Designing a nanobody against a Bacteroidales FAS1 domain-containing protein

The nanobody in this tutorial covers a patch of loops and strands on a FAS1 domain-containing protein from Bacteroidales. This surface mixes hydrophobic side chains with charged ones and with exposed backbone groups that can form hydrogen bonds.

Target sequence: MKKILLAISIVLTIVSCTTDYNMNNTGLANGKFDGTMYDYFHSDSYNWDSLIIMIDRAGLQDLFNGEVEGYEEITFWGPTNNSIRRWMLEGGTGVPKRLKDLSPEECRKYVMTHVVKGKTMLNDIPRGTINMGSVSGGMTMYGEDNKNEMWVYTEQLPYNGVIDVGAVIIKIRSMRTLVDIDIASCNIEPTTGVVHSLHPNYTLGEL

Starting nanobody: DVQLVESGGGLVQPGGSLRLSCAASESSFRRRQMAWYRQGPGEQRELVAVIQSSGTADYADSVKGRFTISRDNAKNMVYLLMSNLRPEDTAVYYCNRNVRGPWGQGTQVTVSS

Predicted starting complex, target first:
Amino acid sequence: MKKILLAISIVLTIVSCTTDYNMNNTGLANGKFDGTMYDYFHSDSYNWDSLIIMIDRAGLQDLFNGEVEGYEEITFWGPTNNSIRRWMLEGGTGVPKRLKDLSPEECRKYVMTHVVKGKTMLNDIPRGTINMGSVSGGMTMYGEDNKNEMWVYTEQLPYNGVIDVGAVIIKIRSMRTLVDIDIASCNIEPTTGVVHSLHPNYTLGEL
Amino acid sequence: DVQLVESGGGLVQPGGSLRLSCAASESSFRRRQMAWYRQGPGEQRELVAVIQSSGTADYADSVKGRFTISRDNAKNMVYLLMSNLRPEDTAVYYCNRNVRGPWGQGTQVTVSS
Repeated sequence: MKKILLAISIVLTIVSCTTDYNMNNTGLANGKFDGTMYDYFHSDSYNWDSLIIMIDRAGLQDLFNGEVEGYEEITFWGPTNNSIRRWMLEGGTGVPKRLKDLSPEECRKYVMTHVVKGKTMLNDIPRGTINMGSVSGGMTMYGEDNKNEMWVYTEQLPYNGVIDVGAVIIKIRSMRTLVDIDIASCNIEPTTGVVHSLHPNYTLGEL
Repeated sequence: DVQLVESGGGLVQPGGSLRLSCAASESSFRRRQMAWYRQGPGEQRELVAVIQSSGTADYADSVKGRFTISRDNAKNMVYLLMSNLRPEDTAVYYCNRNVRGPWGQGTQVTVSS
């Protein structure tokens, strides 16, 4: 009975974030990962190995292991390898040819804009709407360090033409850059918070 | 820097049509909301139409049913097809991401009999 209810929640989350996210890599029945967020990234190097390089160069291992006071749980809006590669190809002058050539300070800058204190799951995020370009509902989040403003909201998609019965999806508008960012997967739960992976078409630095 | 270049304005009789174009130079265009604004003589700039990155469009009541906003993400273009034009549609039309600017030169639309 609890497995059926959990499966329904997981199915809705997986459908809203697509079944092709991490489907070859997680093996997670309910999104929970038995390890820290840092351990989780290492368990799925196909998606996270570029991020790991940046975390390690920034000296942020303790943060992603839940060992920093005040950051025992975090929400991470995770740029995958696709997003970091896109930034390196599209970023123009000043983007190094290799991640290992970034300074620790630059690595920290790009990583910390994706970190939010506290654990915010799909179900914690209100519905949002846009009318004549104006946002309403949803919630505001600020990335750490630079306090980059994000408007984060959910929509429930229609299914077979019936309103509000389809998948629930998370969306972001960066209020700093005005870029709309889709979520590829959500509610990945290591012991130190939650990871929501950003869509592969997100370019690092746009948040 | 983001550059937004409006074109396609002109003089047209009431009931006529024009298609405005907006060229954007930024690489993230396809993931941004875009909008058309207009400013008539002695008036404040007003929002006319908006198109979300998804392609969903919204219109001011004064133009709904007559104007169509669209986008071509491959060409980084936004369009405003204006039909059944009225003298009150006379304005300089601007495209932008939001109201804060920077603003381009705009394109003049004049509807006159």

Residues are numbered sequentially along each chain, not by an antibody scheme. At the start, the nanobody's CDR1 lies along target residues T177 to D180 and also reaches G133, R173, N201 and E206. CDR2 meets target I130, M132, G133 and D180, framework residue L47 rests on target M132, and CDR3 touches target L178.

All structures here, and every gain, loss or lack of change in binding, are computed estimates rather than measurements. Each step mutates the parent, meaning the best design so far, and is compared with it.

1. What does D58L do in CDR2? Result: it is expected to reduce affinity greatly. The parent's D58 lies against target M132 and hydrogen bonds to its backbone. Leucine could suit a methionine neighbor, but its side chain cannot form that bond. The variant has no reliable modelled position on the target, so the lost bond is only a possible cause.

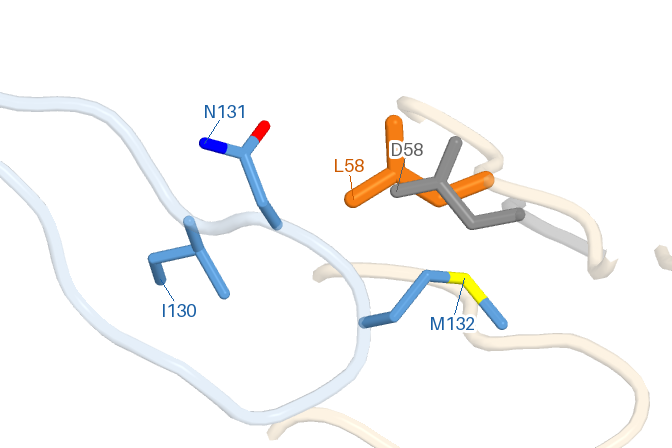
D58L beside target I130, N131 and M132, with the old side chain in gray, the new one in orange and target residues in blue. Only one of the repeated predictions is pictured each time, with dashes for its possible hydrogen bonds; the text goes by what most predictions agree on, which may be fewer bonds.

2. How does the nanobody respond to A57T in CDR2 together with N98D in CDR3? Result: the modelled interaction gets stronger. Position 57 makes no lasting contact as either residue, and D98 sits against target L178 just as N98 does. The pair adds a hydroxyl group and a negative charge, but the contacts do not explain the gain or show which mutation supplies it. Both are carried forward.

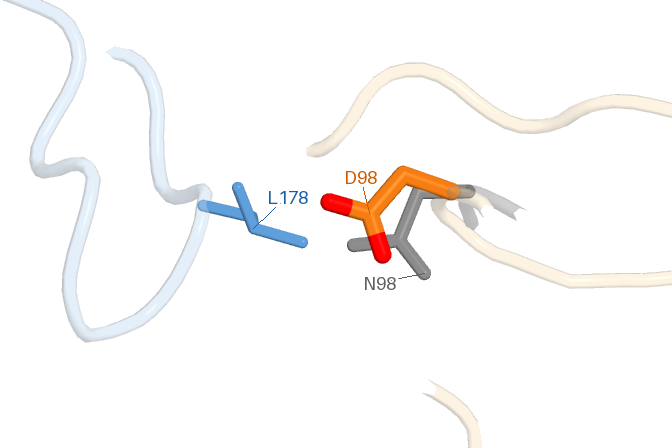
N98D next to target L178.

3. What follows from Q33H in CDR1? Result: the variant is predicted to bind far worse. The parent's Q33 touches target G133 and R173, hydrogen bonding to R173 and to the backbone of G133. Histidine keeps only the packing against R173, perhaps because its rigid ring cannot place polar atoms where the glutamine amide does. The nanobody also shifts, losing the hydrogen bond from its S28 to target E206 and the contact of its R32 with target L178.

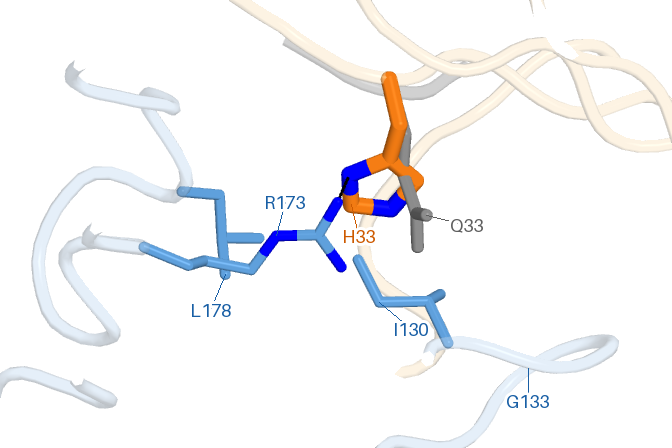
Q33H among target I130, G133, R173 and L178.

4. What happens when CDR2 takes both V50I and Y59R? Result: the pair is computed to be unfavorable. The larger I50 still meets target M132 but no longer G133, while position 59 only grazes M132 before and after. Nanobody Q52 gains a hydrogen bond to target R173, yet Q33 loses its bond and packing with target G133, and D58 its bond to the M132 backbone. Either mutation may unsettle the fit against this loop.

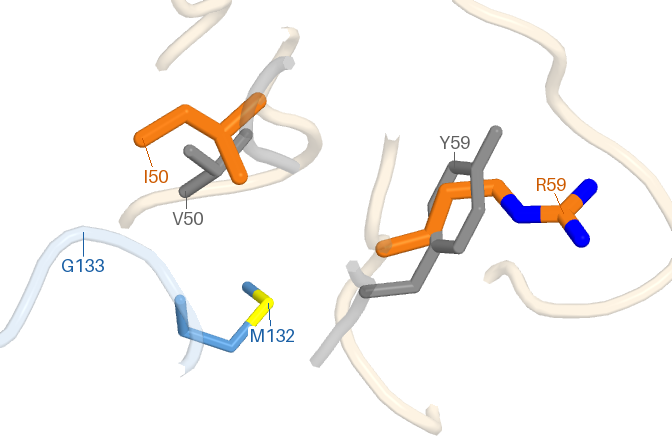
V50I and Y59R with target M132 and G133.

5. How does R97L in CDR3 fare? Result: the modelled interaction gets weaker. The parent's R97 only brushes target T177 and L178, whereas leucine settles against L178, a reasonable hydrophobic pairing. Elsewhere, however, nanobody S28 loses its hydrogen bond to target E206. That loss may outweigh the new contact, a reminder to inspect the whole interface.

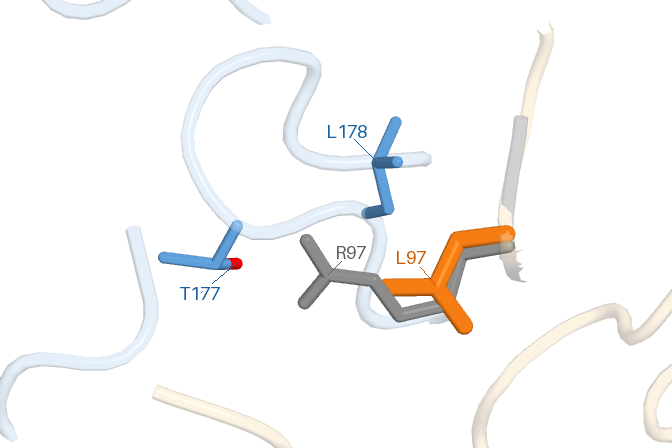
R97L near target T177 and L178.

6. What comes of pairing Q52I in CDR2 with D98M in CDR3? Result: a large drop in affinity is expected. Each position keeps its target partner, I130 for 52 and L178 for 98. Nanobody Q33 gains a backbone-to-backbone hydrogen bond with target L178, and S53 a bond to the backbone of target D180. Meanwhile, packing is lost between nanobody R32 and target L178, and between Q33 and target R173. The new bonds apparently fail to compensate, and the two mutations' effects cannot be separated.

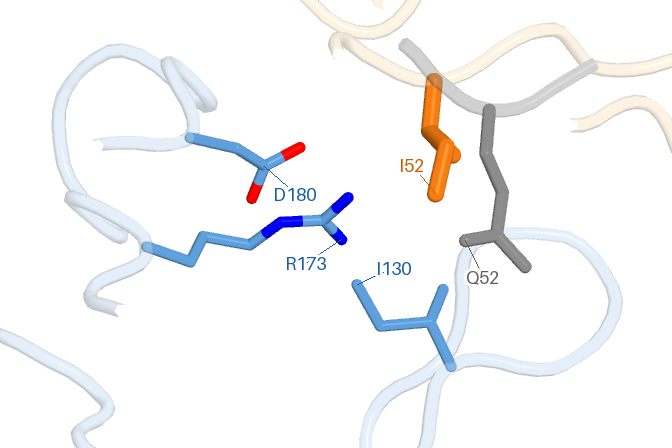
Q52I with target I130, R173 and D180.

7. What if Q33F is combined with D98N? Result: predicted binding is far worse. No dependable bound arrangement emerges. Phenylalanine cannot make the glutamine's hydrogen bonds to target G133 and R173, while D98N restores the starting residue beside target L178. This makes Q33F the likelier cause, though it is not tested alone.

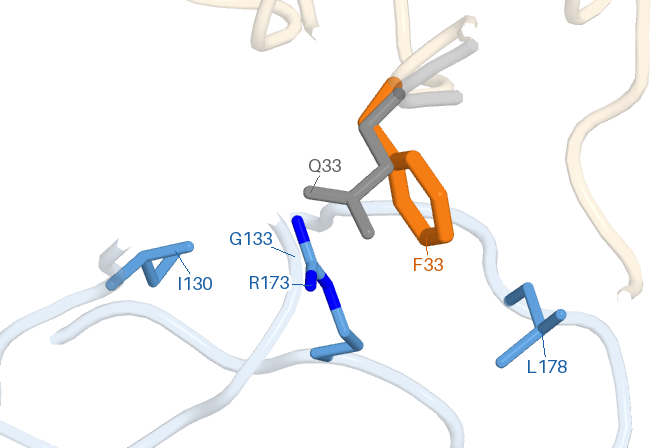
Q33F among target I130, G133, R173 and L178.

8. What is the effect of R31G and R32K in CDR1? Result: the modelled interaction gets much weaker, and the variant cannot be placed with confidence. The parent's R31 contacts target V179, hydrogen bonds to the N201 backbone and forms a salt bridge with E206, while its own backbone pairs with that of D180. Nanobody R32 bonds to the backbone of target T177 and covers L178 and V179. Glycine removes one side chain and loosens the loop, and lysine offers fewer hydrogen bond donors, so either could contribute.

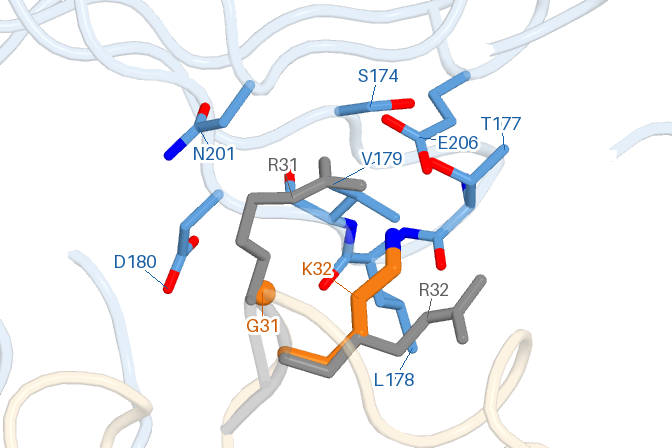
R31G and R32K, overlaid on the parent's pose, with target T177, L178, V179, D180, N201 and E206.

9. What does Q33Y do on its own? Result: it is computed to be strongly unfavorable, with no trustworthy placement on the target. Tyrosine can hydrogen bond, but its hydroxyl sits at the far end of a bulky ring. Taken with histidine and phenylalanine, this suggests that the site between target G133 and R173 prefers a slim, flexible amide to a ring.

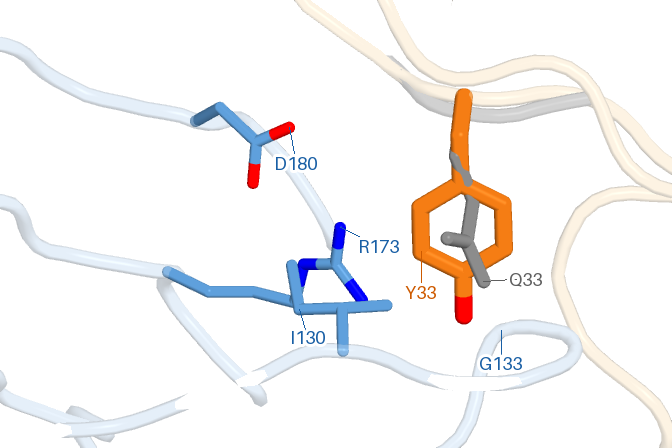
Q33Y, overlaid on the parent's pose, with target I130, G133, R173 and D180.

10. How does R31K affect the interface? Result: it is expected to enhance affinity. Lysine keeps the contact with target V179, the hydrogen bonds to the D180 and N201 backbones and the salt bridge with E206. It trades packing on N201 for packing on E206 and adds a hydrogen bond to target T203. Its compact charged tip may fit this polar site better, despite the nearby positive charge of target R86. K31 joins the parent.

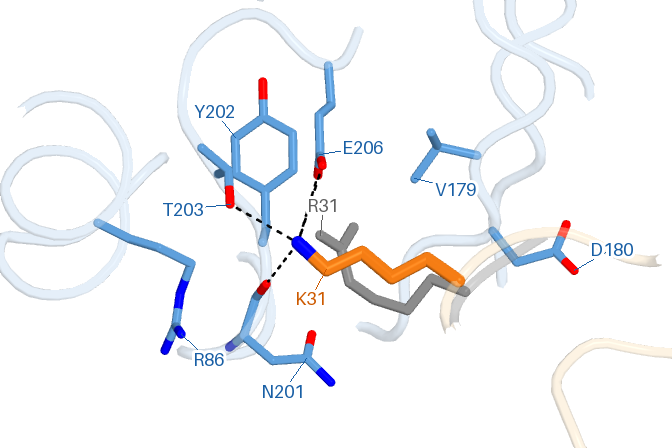
R31K with target R86, V179, D180, N201, T203 and E206.

11. What happens with K31R and D58I together? Result: the variant is predicted to bind much worse, and its position on the target is uncertain. K31R undoes the previous step, but the earlier parent has a defined pose with R31 and differs from this variant only at 58. That points to D58I for the loss of the pose, plausibly because isoleucine puts a branched, nonpolar group beside the backbone of target M132.

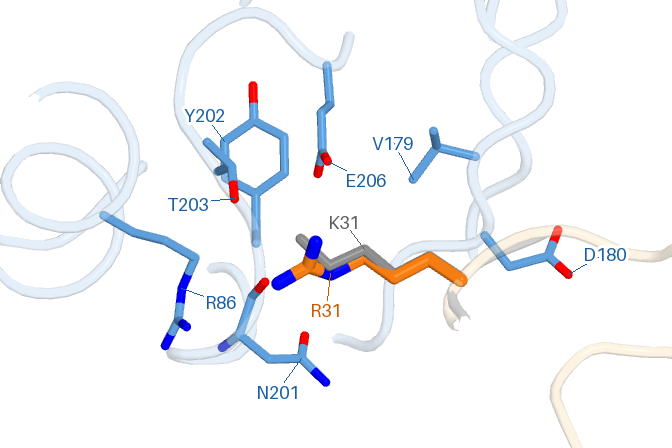
K31R, overlaid on the parent's pose, with target R86, V179, D180, N201, T203 and E206.

12. Where does D58A lead when joined by R100L in CDR3? Result: the pair is expected to reduce affinity. Alanine still touches target M132 but cannot bond to its backbone. The parent's R100 hydrogen bonds to the backbone of target M175, whereas leucine finds no steady partner. Each mutation thus removes a polar link, and either may account for the decline.

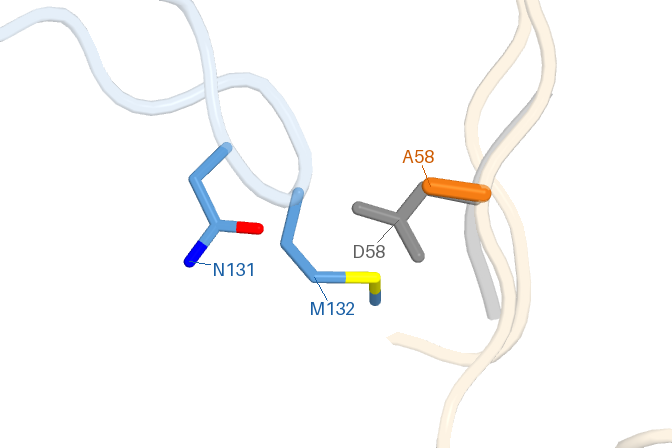
D58A beside target N131 and M132.

13. What about S27E in CDR1 with R97M in CDR3? Result: the computed effect is very unfavorable, and no convincing complex is modelled. In the parent, S27 has no stable target contact and R97 only skims target L178, so the contacts do not explain this outcome. Both mutations make the net charge more negative, but whether that matters is unknown.

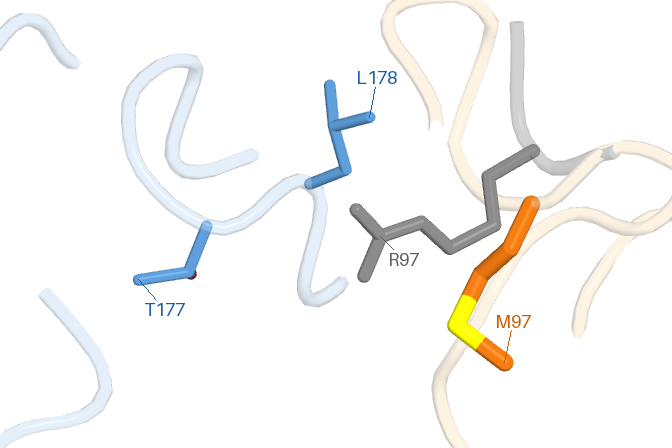
R97M, overlaid on the parent's pose, with target T177 and L178.

14. How does S53R in CDR2 play out? Result: the nanobody is predicted to bind worse. Serine touches target D180 and hydrogen bonds to it. Arginine keeps the contact and reaches target D182 for a salt bridge, but gives up the hydrogen bond. The close bond from a small residue may be worth more than a charge pair that requires holding a long side chain still.

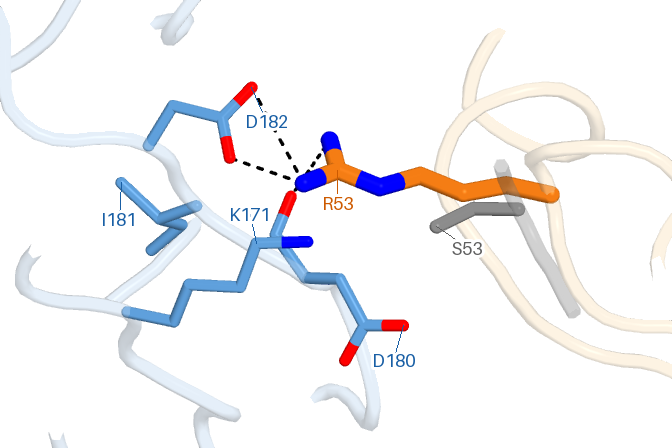
S53R with target K171, D180, I181 and D182.

15. What does R97Y do in CDR3? Result: it is computed to be favorable. Tyrosine turns a glancing touch on target L178 into real packing, and an aromatic face suits a leucine side chain. Since L97 also reaches L178 yet fares worse in an earlier parent, contact alone seems insufficient. The ring may fit without disturbing other links, as the bond from nanobody S28 to target E206 is present here. Y97 is carried forward.

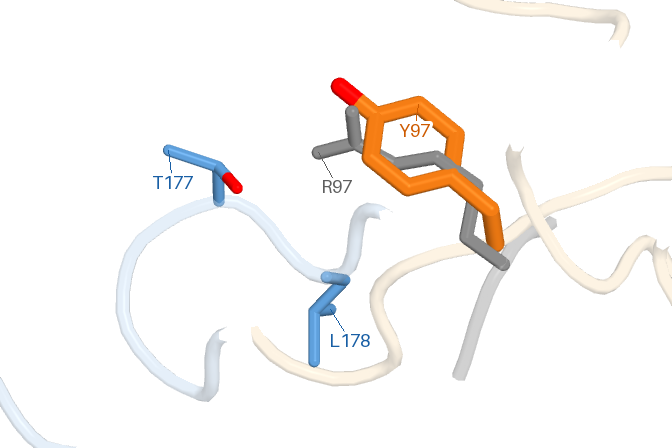
R97Y near target T177 and L178.

16. What difference does D58N make? Result: the modelled interaction becomes far weaker. Asparagine is nearly the same size and still lies on target M132, but it hydrogen bonds to N131 instead of the M132 backbone. Nanobody Q33 and V50 both lose their packing on target G133, although Q52 gains a bond to target R173. Replacing a charged acceptor with a neutral amide seems to change how this target loop is held.

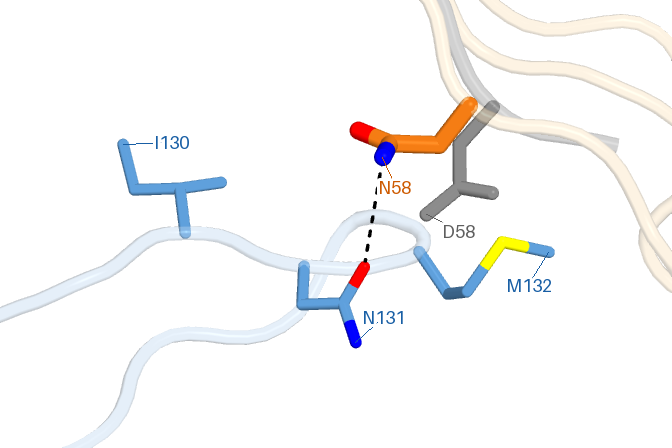
D58N beside target I130, N131 and M132.

The best design is the one from step 15. It carries R31K, A57T, R97Y and N98D, is predicted to bind far better than the starting nanobody, and has a confidently modelled interface.

Final nanobody: DVQLVESGGGLVQPGGSLRLSCAASESSFRKRQMAWYRQGPGEQRELVAVIQSSGTTDYADSVKGRFTISRDNAKNMVYLLMSNLRPEDTAVYYCNYDVRGPWGQGTQVTVSS

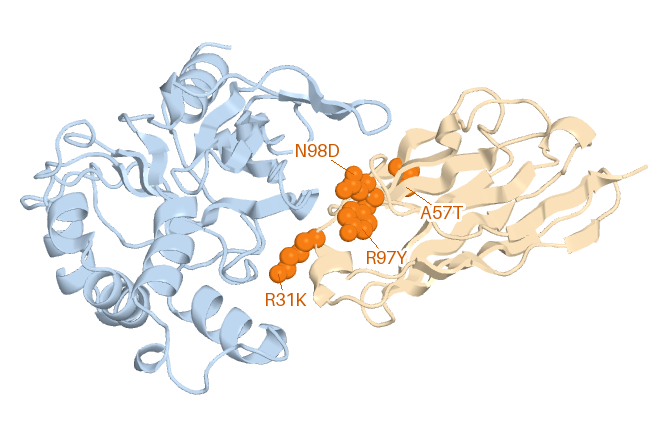
The whole final complex, with the target in pale blue, the nanobody in pale orange and side chains that differ from the start as orange spheres.

What does this target want from a binder? In CDR1, the predictions favor lysine at 31, reaching target N201, T203 and E206, and glutamine at 33, bridging target G133 and R173. Nanobody R32 along target T177 to V179 and S28 at target E206 complete this anchor, though neither is tested alone.

In CDR2, they favor a small hydrogen-bonding serine at 53 for target D180 and aspartate at 58 for the backbone of target M132. Nanobody L47, V50 and Q52 supply packing across target I130 to G133. In CDR3, they favor tyrosine at 97 against target L178, with the neighboring D98 supported only as a pair with T57.

The predictions argue against rings at nanobody position 33, arginine at 53, leucine at 97 and replacing D58, even with the similar asparagine. Overall, they favor adding contacts while keeping the existing hydrogen bonds and packing intact, particularly the bonds to the target's backbone.